Mutations in a minibinder designed against tunicate nuclear transport factor 2

The target is nuclear transport factor 2 from Tunicata, a protein known for carrying Ran into the nucleus. Its site comprises a helix near the N terminus, neighboring strands and adjoining loops, which the 93-residue binder meets with its first two helices. All structures and outcomes here are computational predictions, and none has been checked by experiment.

Target sequence: MNPQCELIATNFAQVYYSAFQGDRSKLKDLYCEASQMTFEGKSYQGTADIMKKLQELPFKKVMHSITSFDCQPILGVDGGEAVTLVIMGQLKTDDDPPHSFVQNFLLRKAGDAYVIGNEMFRMVLHHS

Starting binder sequence: DEEDEESEFALETIFFIIRQAKKAIEEAGDPEAAREIVKNFKEYIKSNASNLDDSKGDRIIEALEEGDEDGDEGGDVDDVLDFLADLEEELLQ

Folding the sequences together gives this model.
Amino acid sequence: MNPQCELIATNFAQVYYSAFQGDRSKLKDLYCEASQMTFEGKSYQGTADIMKKLQELPFKKVMHSITSFDCQPILGVDGGEAVTLVIMGQLKTDDDPPHSFVQNFLLRKAGDAYVIGNEMFRMVLHHS
Amino acid sequence: DEEDEESEFALETIFFIIRQAKKAIEEAGDPEAAREIVKNFKEYIKSNASNLDDSKGDRIIEALEEGDEDGDEGGDVDDVLDFLADLEEELLQ
């Protein structure tokens, strides 16, 4: 079991949300051709497809408020080289009110770095 | 107003990341990994400084620059934790 799972996930989240809120083109380095993303129920695969979706999102400014952060090493996977991460919180786009979201990542080691193998994102709509 | 709401929204994530970083560093006890967390945290702040009001943004940047001279270059886990605790205290003012 990798005792640094928390460090890997924390470091990843800092990089991910910094790029997402700042220069989203930098997210390209976190994906690979095998990466899969489900975004609000629609599927995207590979760096180019995923980046096209993320860069086409219809807002100029986005901010995140993270309220929950849970991570685990993936047991039984090739020497513990994977980490699963669930993040919940709120995001605020442009002048719109904040909305709750949940986002999940499966991080896999690629060389000396971790990349996103799988990702799911969904806005949470429990009341309206 | 809206700039105050945006600054508070950004500050909430910064507090969360500081606390999560401290937890992760304490559990792992690895000084090189701890320094990497601080490095990436500094990049997060620099990339998103416009989301903070000017007084808090200036204070956090100033604290990060002081930490660079003391915490990054030779610090062990305790030095990194002290840096993060000092930063958290600064932001609460």

Each step mutates the binder and is compared with the parent sequence, the best design up to that point.

Step 1. With tryptophan in place of Ala24 and serine in place of Asn48, the design underperforms in silico by a wide margin. In the parent sequence, Ala24 of helix 1 rests against target Glu6 and Leu7, and Asn48 of helix 2 hydrogen bonds to target Gln21. The variant has no reliable bound model. Crowding by tryptophan is plausible, but the two effects cannot be separated.

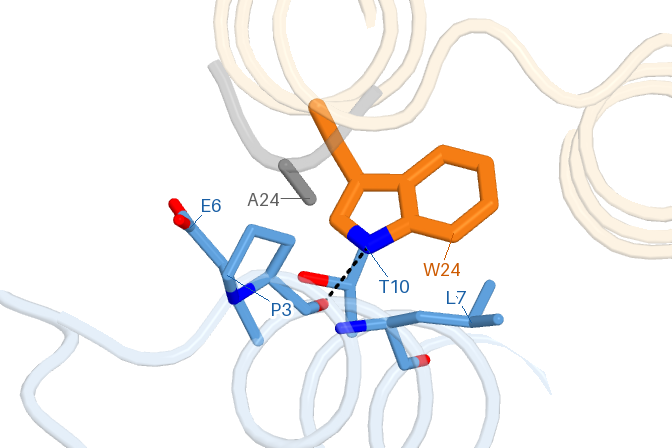
Tryptophan (orange) in place of Ala24 (gray), with target Pro3, Glu6, Leu7 and Thr10 in blue. Each close-up shows one of several predicted models, with close polar atoms joined by dashes; the text goes by what most predictions agree on, which may be fewer bonds.

Step 2. Tyrosine in place of Phe16, together with tryptophan in place of Tyr44, is computed to be unfavorable. Phe16 lies along the target strand from Ile66 to Phe69, while Tyr44 meets Tyr17 and Ser18 on the target helix. The variant cannot be placed with confidence; either the added hydroxyl or the larger ring may fit poorly.

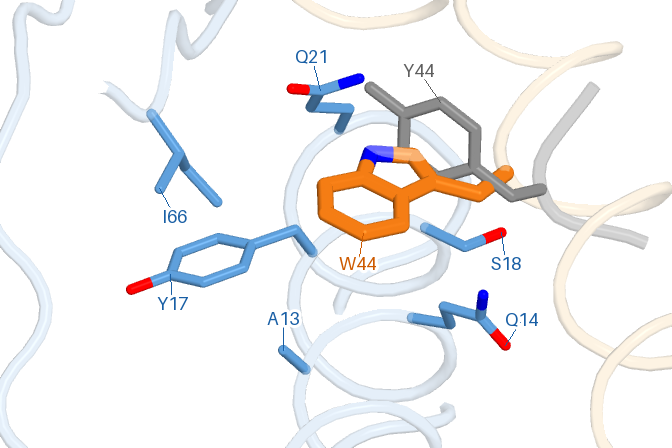
Tryptophan in place of Tyr44, with target Gln14, Tyr17, Ser18 and Gln21.

Step 3. A variant with asparagine in place of Phe9 and serine in place of Tyr44 underperforms in silico. Phe9 of helix 1 covers target Met63 to Ser65, Gln90 to Lys92, and Pro98. Both mutations exchange a ring for a small polar group, probably sacrificing buried surface, and no dependable pose emerges.

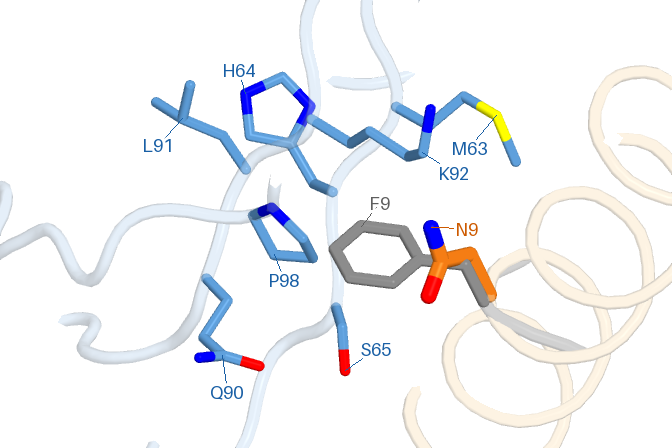
Asparagine in place of Phe9, laid onto the earlier design's pose, with target Met63, Ser65, Gln90, Lys92 and Pro98.

Step 4. Arginine in place of Ala24 is computed to be strongly unfavorable, leaving the binding mode uncertain. Although arginine could in principle pair with target Glu6, this result and step 1 suggest that the space beside that residue and target Leu7 is too tight for a large side chain.

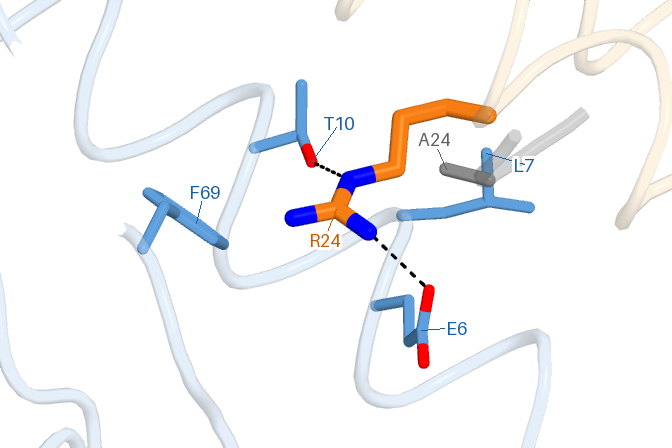
Arginine in place of Ala24, with target Glu6, Leu7, Thr10 and Phe69.

Step 5. With phenylalanine in place of Ile17, the design outperforms the parent sequence in silico. Isoleucine at this helix 1 position contacts target Gln14, whereas the ring also reaches target Ala13, probably filling the space against the target helix more completely. The mutation is carried forward.

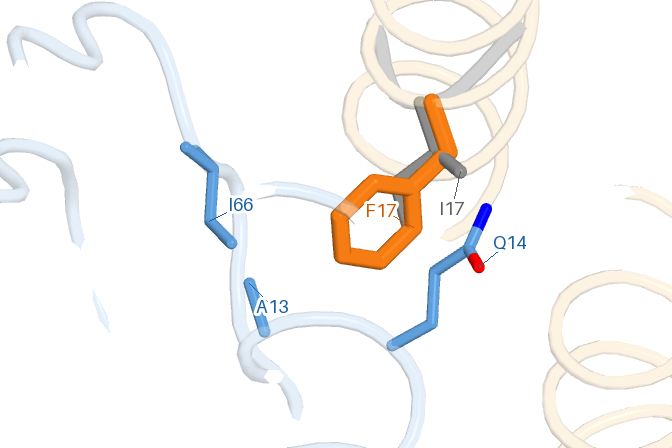
Phenylalanine in place of Ile17, with target Ala13, Gln14 and Ile66.

Step 6. Asparagine in place of Phe16 and aspartate in place of Glu36 are together computed to be highly unfavorable. Asn16 hydrogen bonds to the backbone of target Ile66 but gives up the ring's packing on target Thr67, Ser68 and Phe69. Binder Thr13 loses its hold on target Ile66, and the shorter Asp36 in helix 2 only grazes target Asn11, where glutamate had packed. The new hydrogen bond seems a poor exchange for these losses.

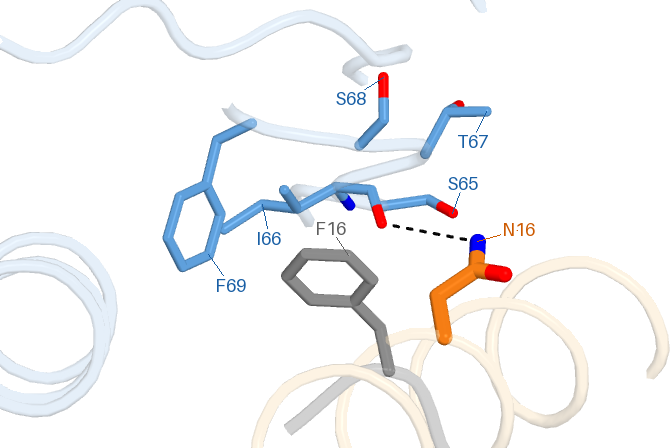
Asparagine in place of Phe16, with the target strand from Ser65 to Phe69.

Step 7. The combination of asparagine in place of Ala21 and leucine in place of Tyr44 outperforms in silico. Ala21 of helix 1 scarcely reaches target Thr10, whereas Asn21 hydrogen bonds to target Gln14. Leu44 retains the packing on target Tyr17 and Ser18 but lacks tyrosine's hydrogen bond to target Gln21. Binder Leu44's neighbors also shift: Ile37 and Phe41 gain contact with target Gln14 as Asn40 loses it. Neither mutation can be credited alone, and both are kept.

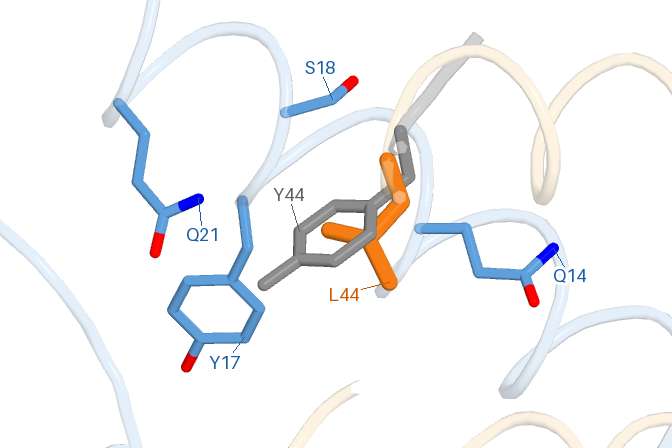
Leucine in place of Tyr44, with target Gln14, Tyr17, Ser18 and Gln21.

Step 8. Aspartate in place of binder Glu6 leaves the computed outcome essentially unchanged. This helix 1 residue still pairs with target Lys61 and packs on target Met63. It also adds a salt bridge to target Lys92 and no longer lies near the like charge of target Asp95. The contacts do not explain the lack of benefit, and glutamate stays.

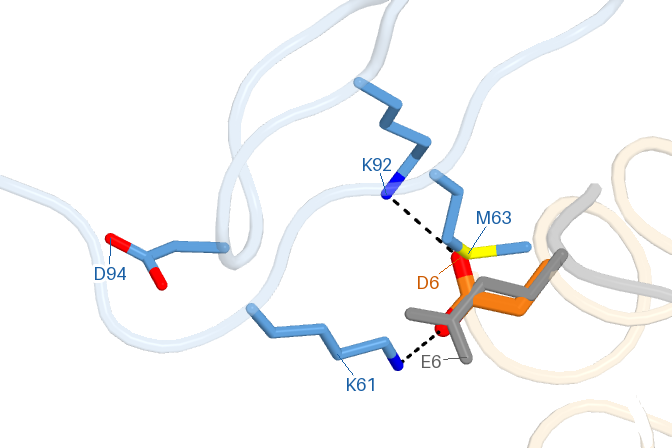
Aspartate in place of binder Glu6, with target Lys61, Met63 and Lys92.

Step 9. With leucine in place of both Ala28 and Ile37, the design underperforms severely in silico. Ala28 of helix 1 sits just at the edge of target Leu7, and Ile37 of helix 2 packs on target Leu7, Thr10 and Asn11. No trustworthy complex is predicted, so crowding near target Leu7 is only a conjecture.

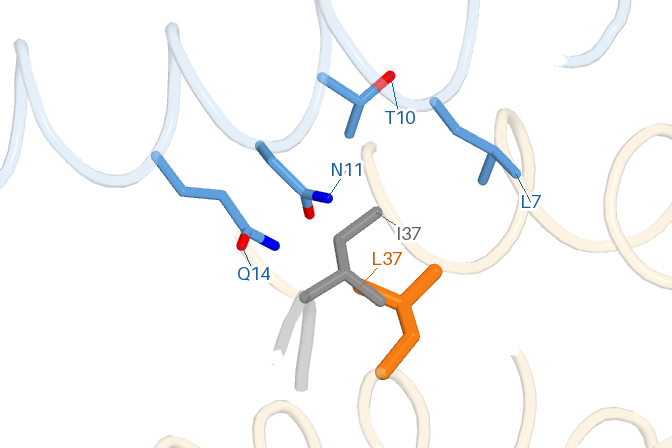
Leucine in place of Ile37, with target Leu7, Thr10, Asn11 and Gln14.

Step 10. Aspartate in place of binder Glu6, now with isoleucine in place of Glu12, performs on a par with the parent sequence in silico. Asp6 again pairs with target Lys61 and Lys92, while binder Glu2 loses its bridge to the latter. Ile12 forfeits glutamate's hydrogen bond to target Ser65 and only brushes the strand, suggesting that this bond is dispensable. Neither mutation is retained.

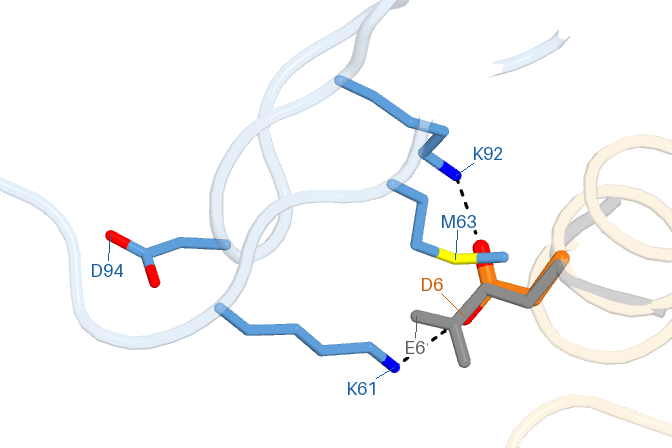
Aspartate in place of binder Glu6, with target Lys61, Met63, Lys92 and Asp94.

Step 11. Arginine in place of Glu36 and alanine in place of Ser47 are computed to be about neutral together. Position 36 makes only marginal contact with target Asn11 whichever charge it carries. Ala47 in helix 2 still packs on target Ser18, and binder Asn48 takes over the hydrogen bond to target Gln21, perhaps compensating for the missing hydroxyl. The parent sequence stands.

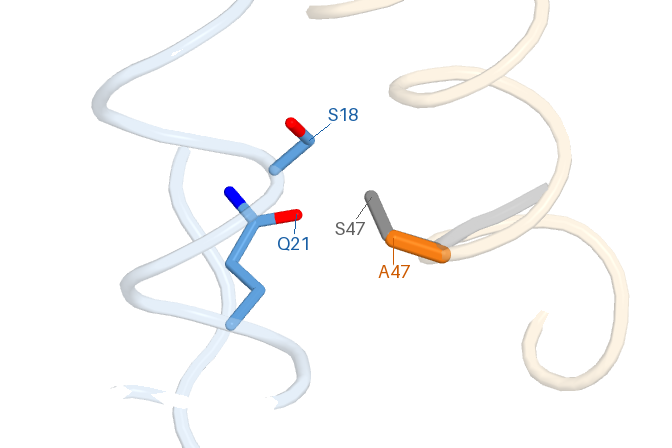
Alanine in place of Ser47, with target Ser18 and Gln21.

Step 12. A design with histidine in place of Asn21 and arginine in place of Leu44 underperforms markedly in silico. The mutations remove the amide that bonds to target Gln14 and put a charge where leucine packs on target Tyr17 and Ser18. Either could be responsible, and the variant's placement is too uncertain to interpret.

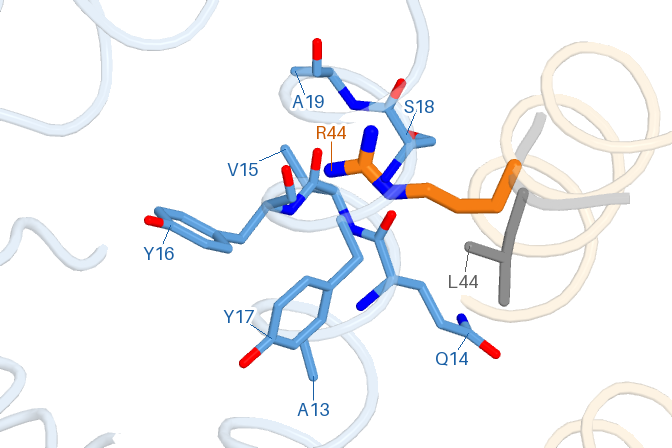
Arginine in place of Leu44, laid onto the earlier design's pose, with target Gln14, Tyr17 and Ser18.

Step 13. Arginine in place of Lys23, with methionine in place of Glu27, makes little difference in silico. Lys23 forms a salt bridge with target Glu6, which Arg23 hardly contacts, while Met27 packs on that residue more closely than glutamate did. The loss and gain in helix 1 may cancel, and neither mutation is adopted.

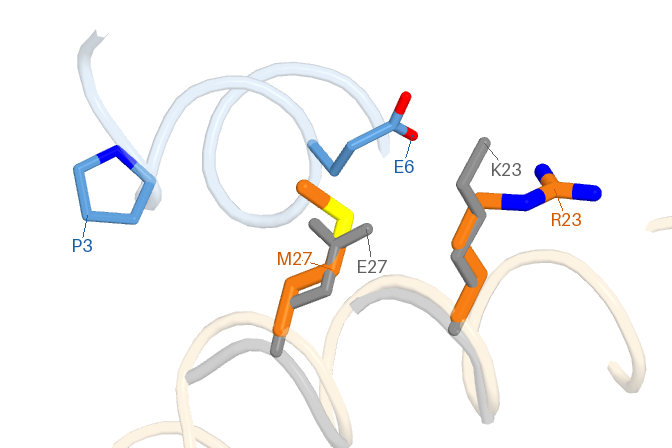
Arginine in place of Lys23 and methionine in place of Glu27, with target Pro3 and Glu6.

Step 14. Valine in place of Ala10 and leucine in place of Ile37 are jointly computed to be favorable. Val10 in helix 1 packs on target Met63, which alanine only skims, and Leu37 preserves isoleucine's contacts. Hydrogen bonds appear from the backbone of binder Phe9 to target Ser65 and from binder Asn48 to target Gln21, while binder Glu2 releases target Lys92. Fuller nonpolar packing may explain the gain, though neither mutation is isolated. The tolerance of Leu37 here points to Leu28 as the likelier problem in step 9. Both new mutations are carried forward.

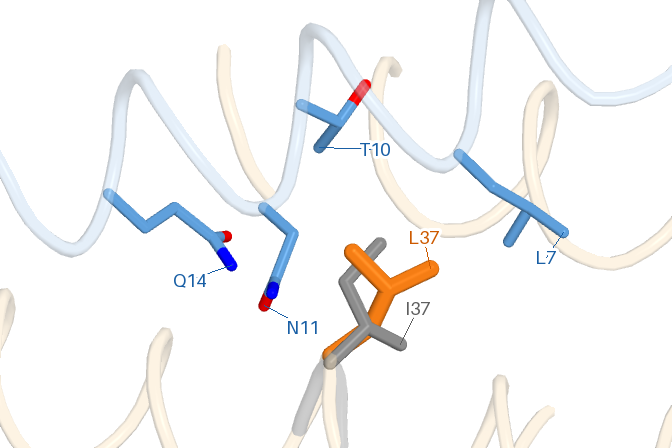
Leucine in place of Ile37, with target Leu7, Thr10, Asn11 and Gln14.

Step 15. Alanine in place of Ser47, this time alone, roughly matches the parent sequence in silico. Packing on target Ser18 persists, but the hydrogen bond to target Gln21 disappears, as does the backbone bond from binder Phe9 to target Ser65. The hydroxyl appears to contribute little, although serine remains.

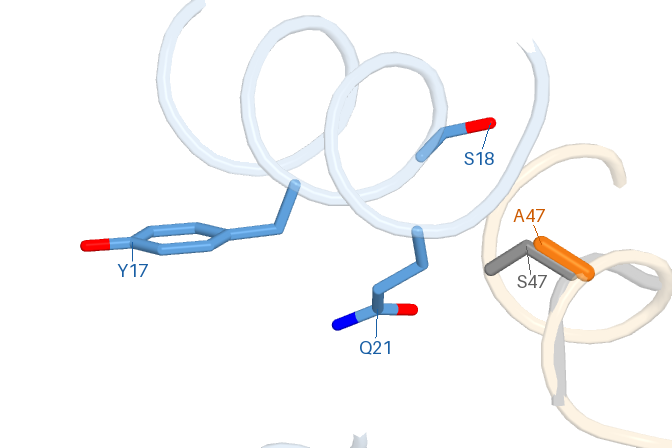
Alanine in place of Ser47, with target Tyr17, Ser18 and Gln21.

Step 16. With phenylalanine in place of Asn51 and aspartate in place of Glu65, the computed outcome is much the same. Phe51 in helix 2 trades a hydrogen bond to target Lys61 for packing against it and stays in contact with target Met63, apparently an even exchange. Binder position 65, in helix 3, has no consistent target contact with either acid. Neither mutation is kept.

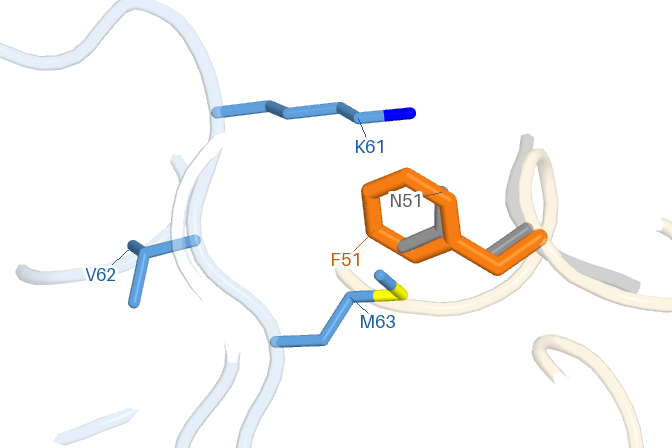
Phenylalanine in place of Asn51, with target Lys61, Val62 and Met63.

The best design comes from step 14 and carries Val10, Phe17, Asn21, Leu37 and Leu44. It far outperforms the starting design in silico, and its interface is predicted with confidence.

Final binder sequence: DEEDEESEFVLETIFFFIRQNKKAIEEAGDPEAARELVKNFKELIKSNASNLDDSKGDRIIEALEEGDEDGDEGGDVDDVLDFLADLEEELLQ

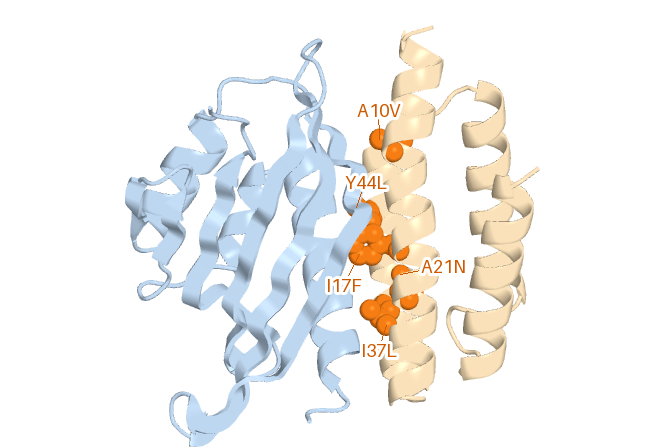
The final complex, with the target pale blue, the binder pale orange and side chains that differ from the start as orange spheres.

Against this target, the predictions favor nonpolar side chains sized to their surroundings. On the binder, these are phenylalanines at 9 and 16 over the target strands, phenylalanine at 17 against target Ala13 and Gln14, valine at 10 on target Met63, and leucines at 37 and 44 along the target helix. Only the benefit of Phe17 is isolated; the others rest on paired mutations and modelled contacts. The favored design also has a polar network, in which binder Thr13 bonds to the strand backbone, Gln20 to target Glu6 and Thr10, and Asn21 to target Gln14. An acid of either length suits binder position 6, opposite target Lys61, while the changes at 12, 23, 27, 47 and 51 offer no computed advantage. The predictions argue against large residues at 24 and probably 28, where alanines face target Leu7. More tentatively, they disfavor polar replacements for Phe9 and Phe16, and tryptophan, serine or arginine at 44.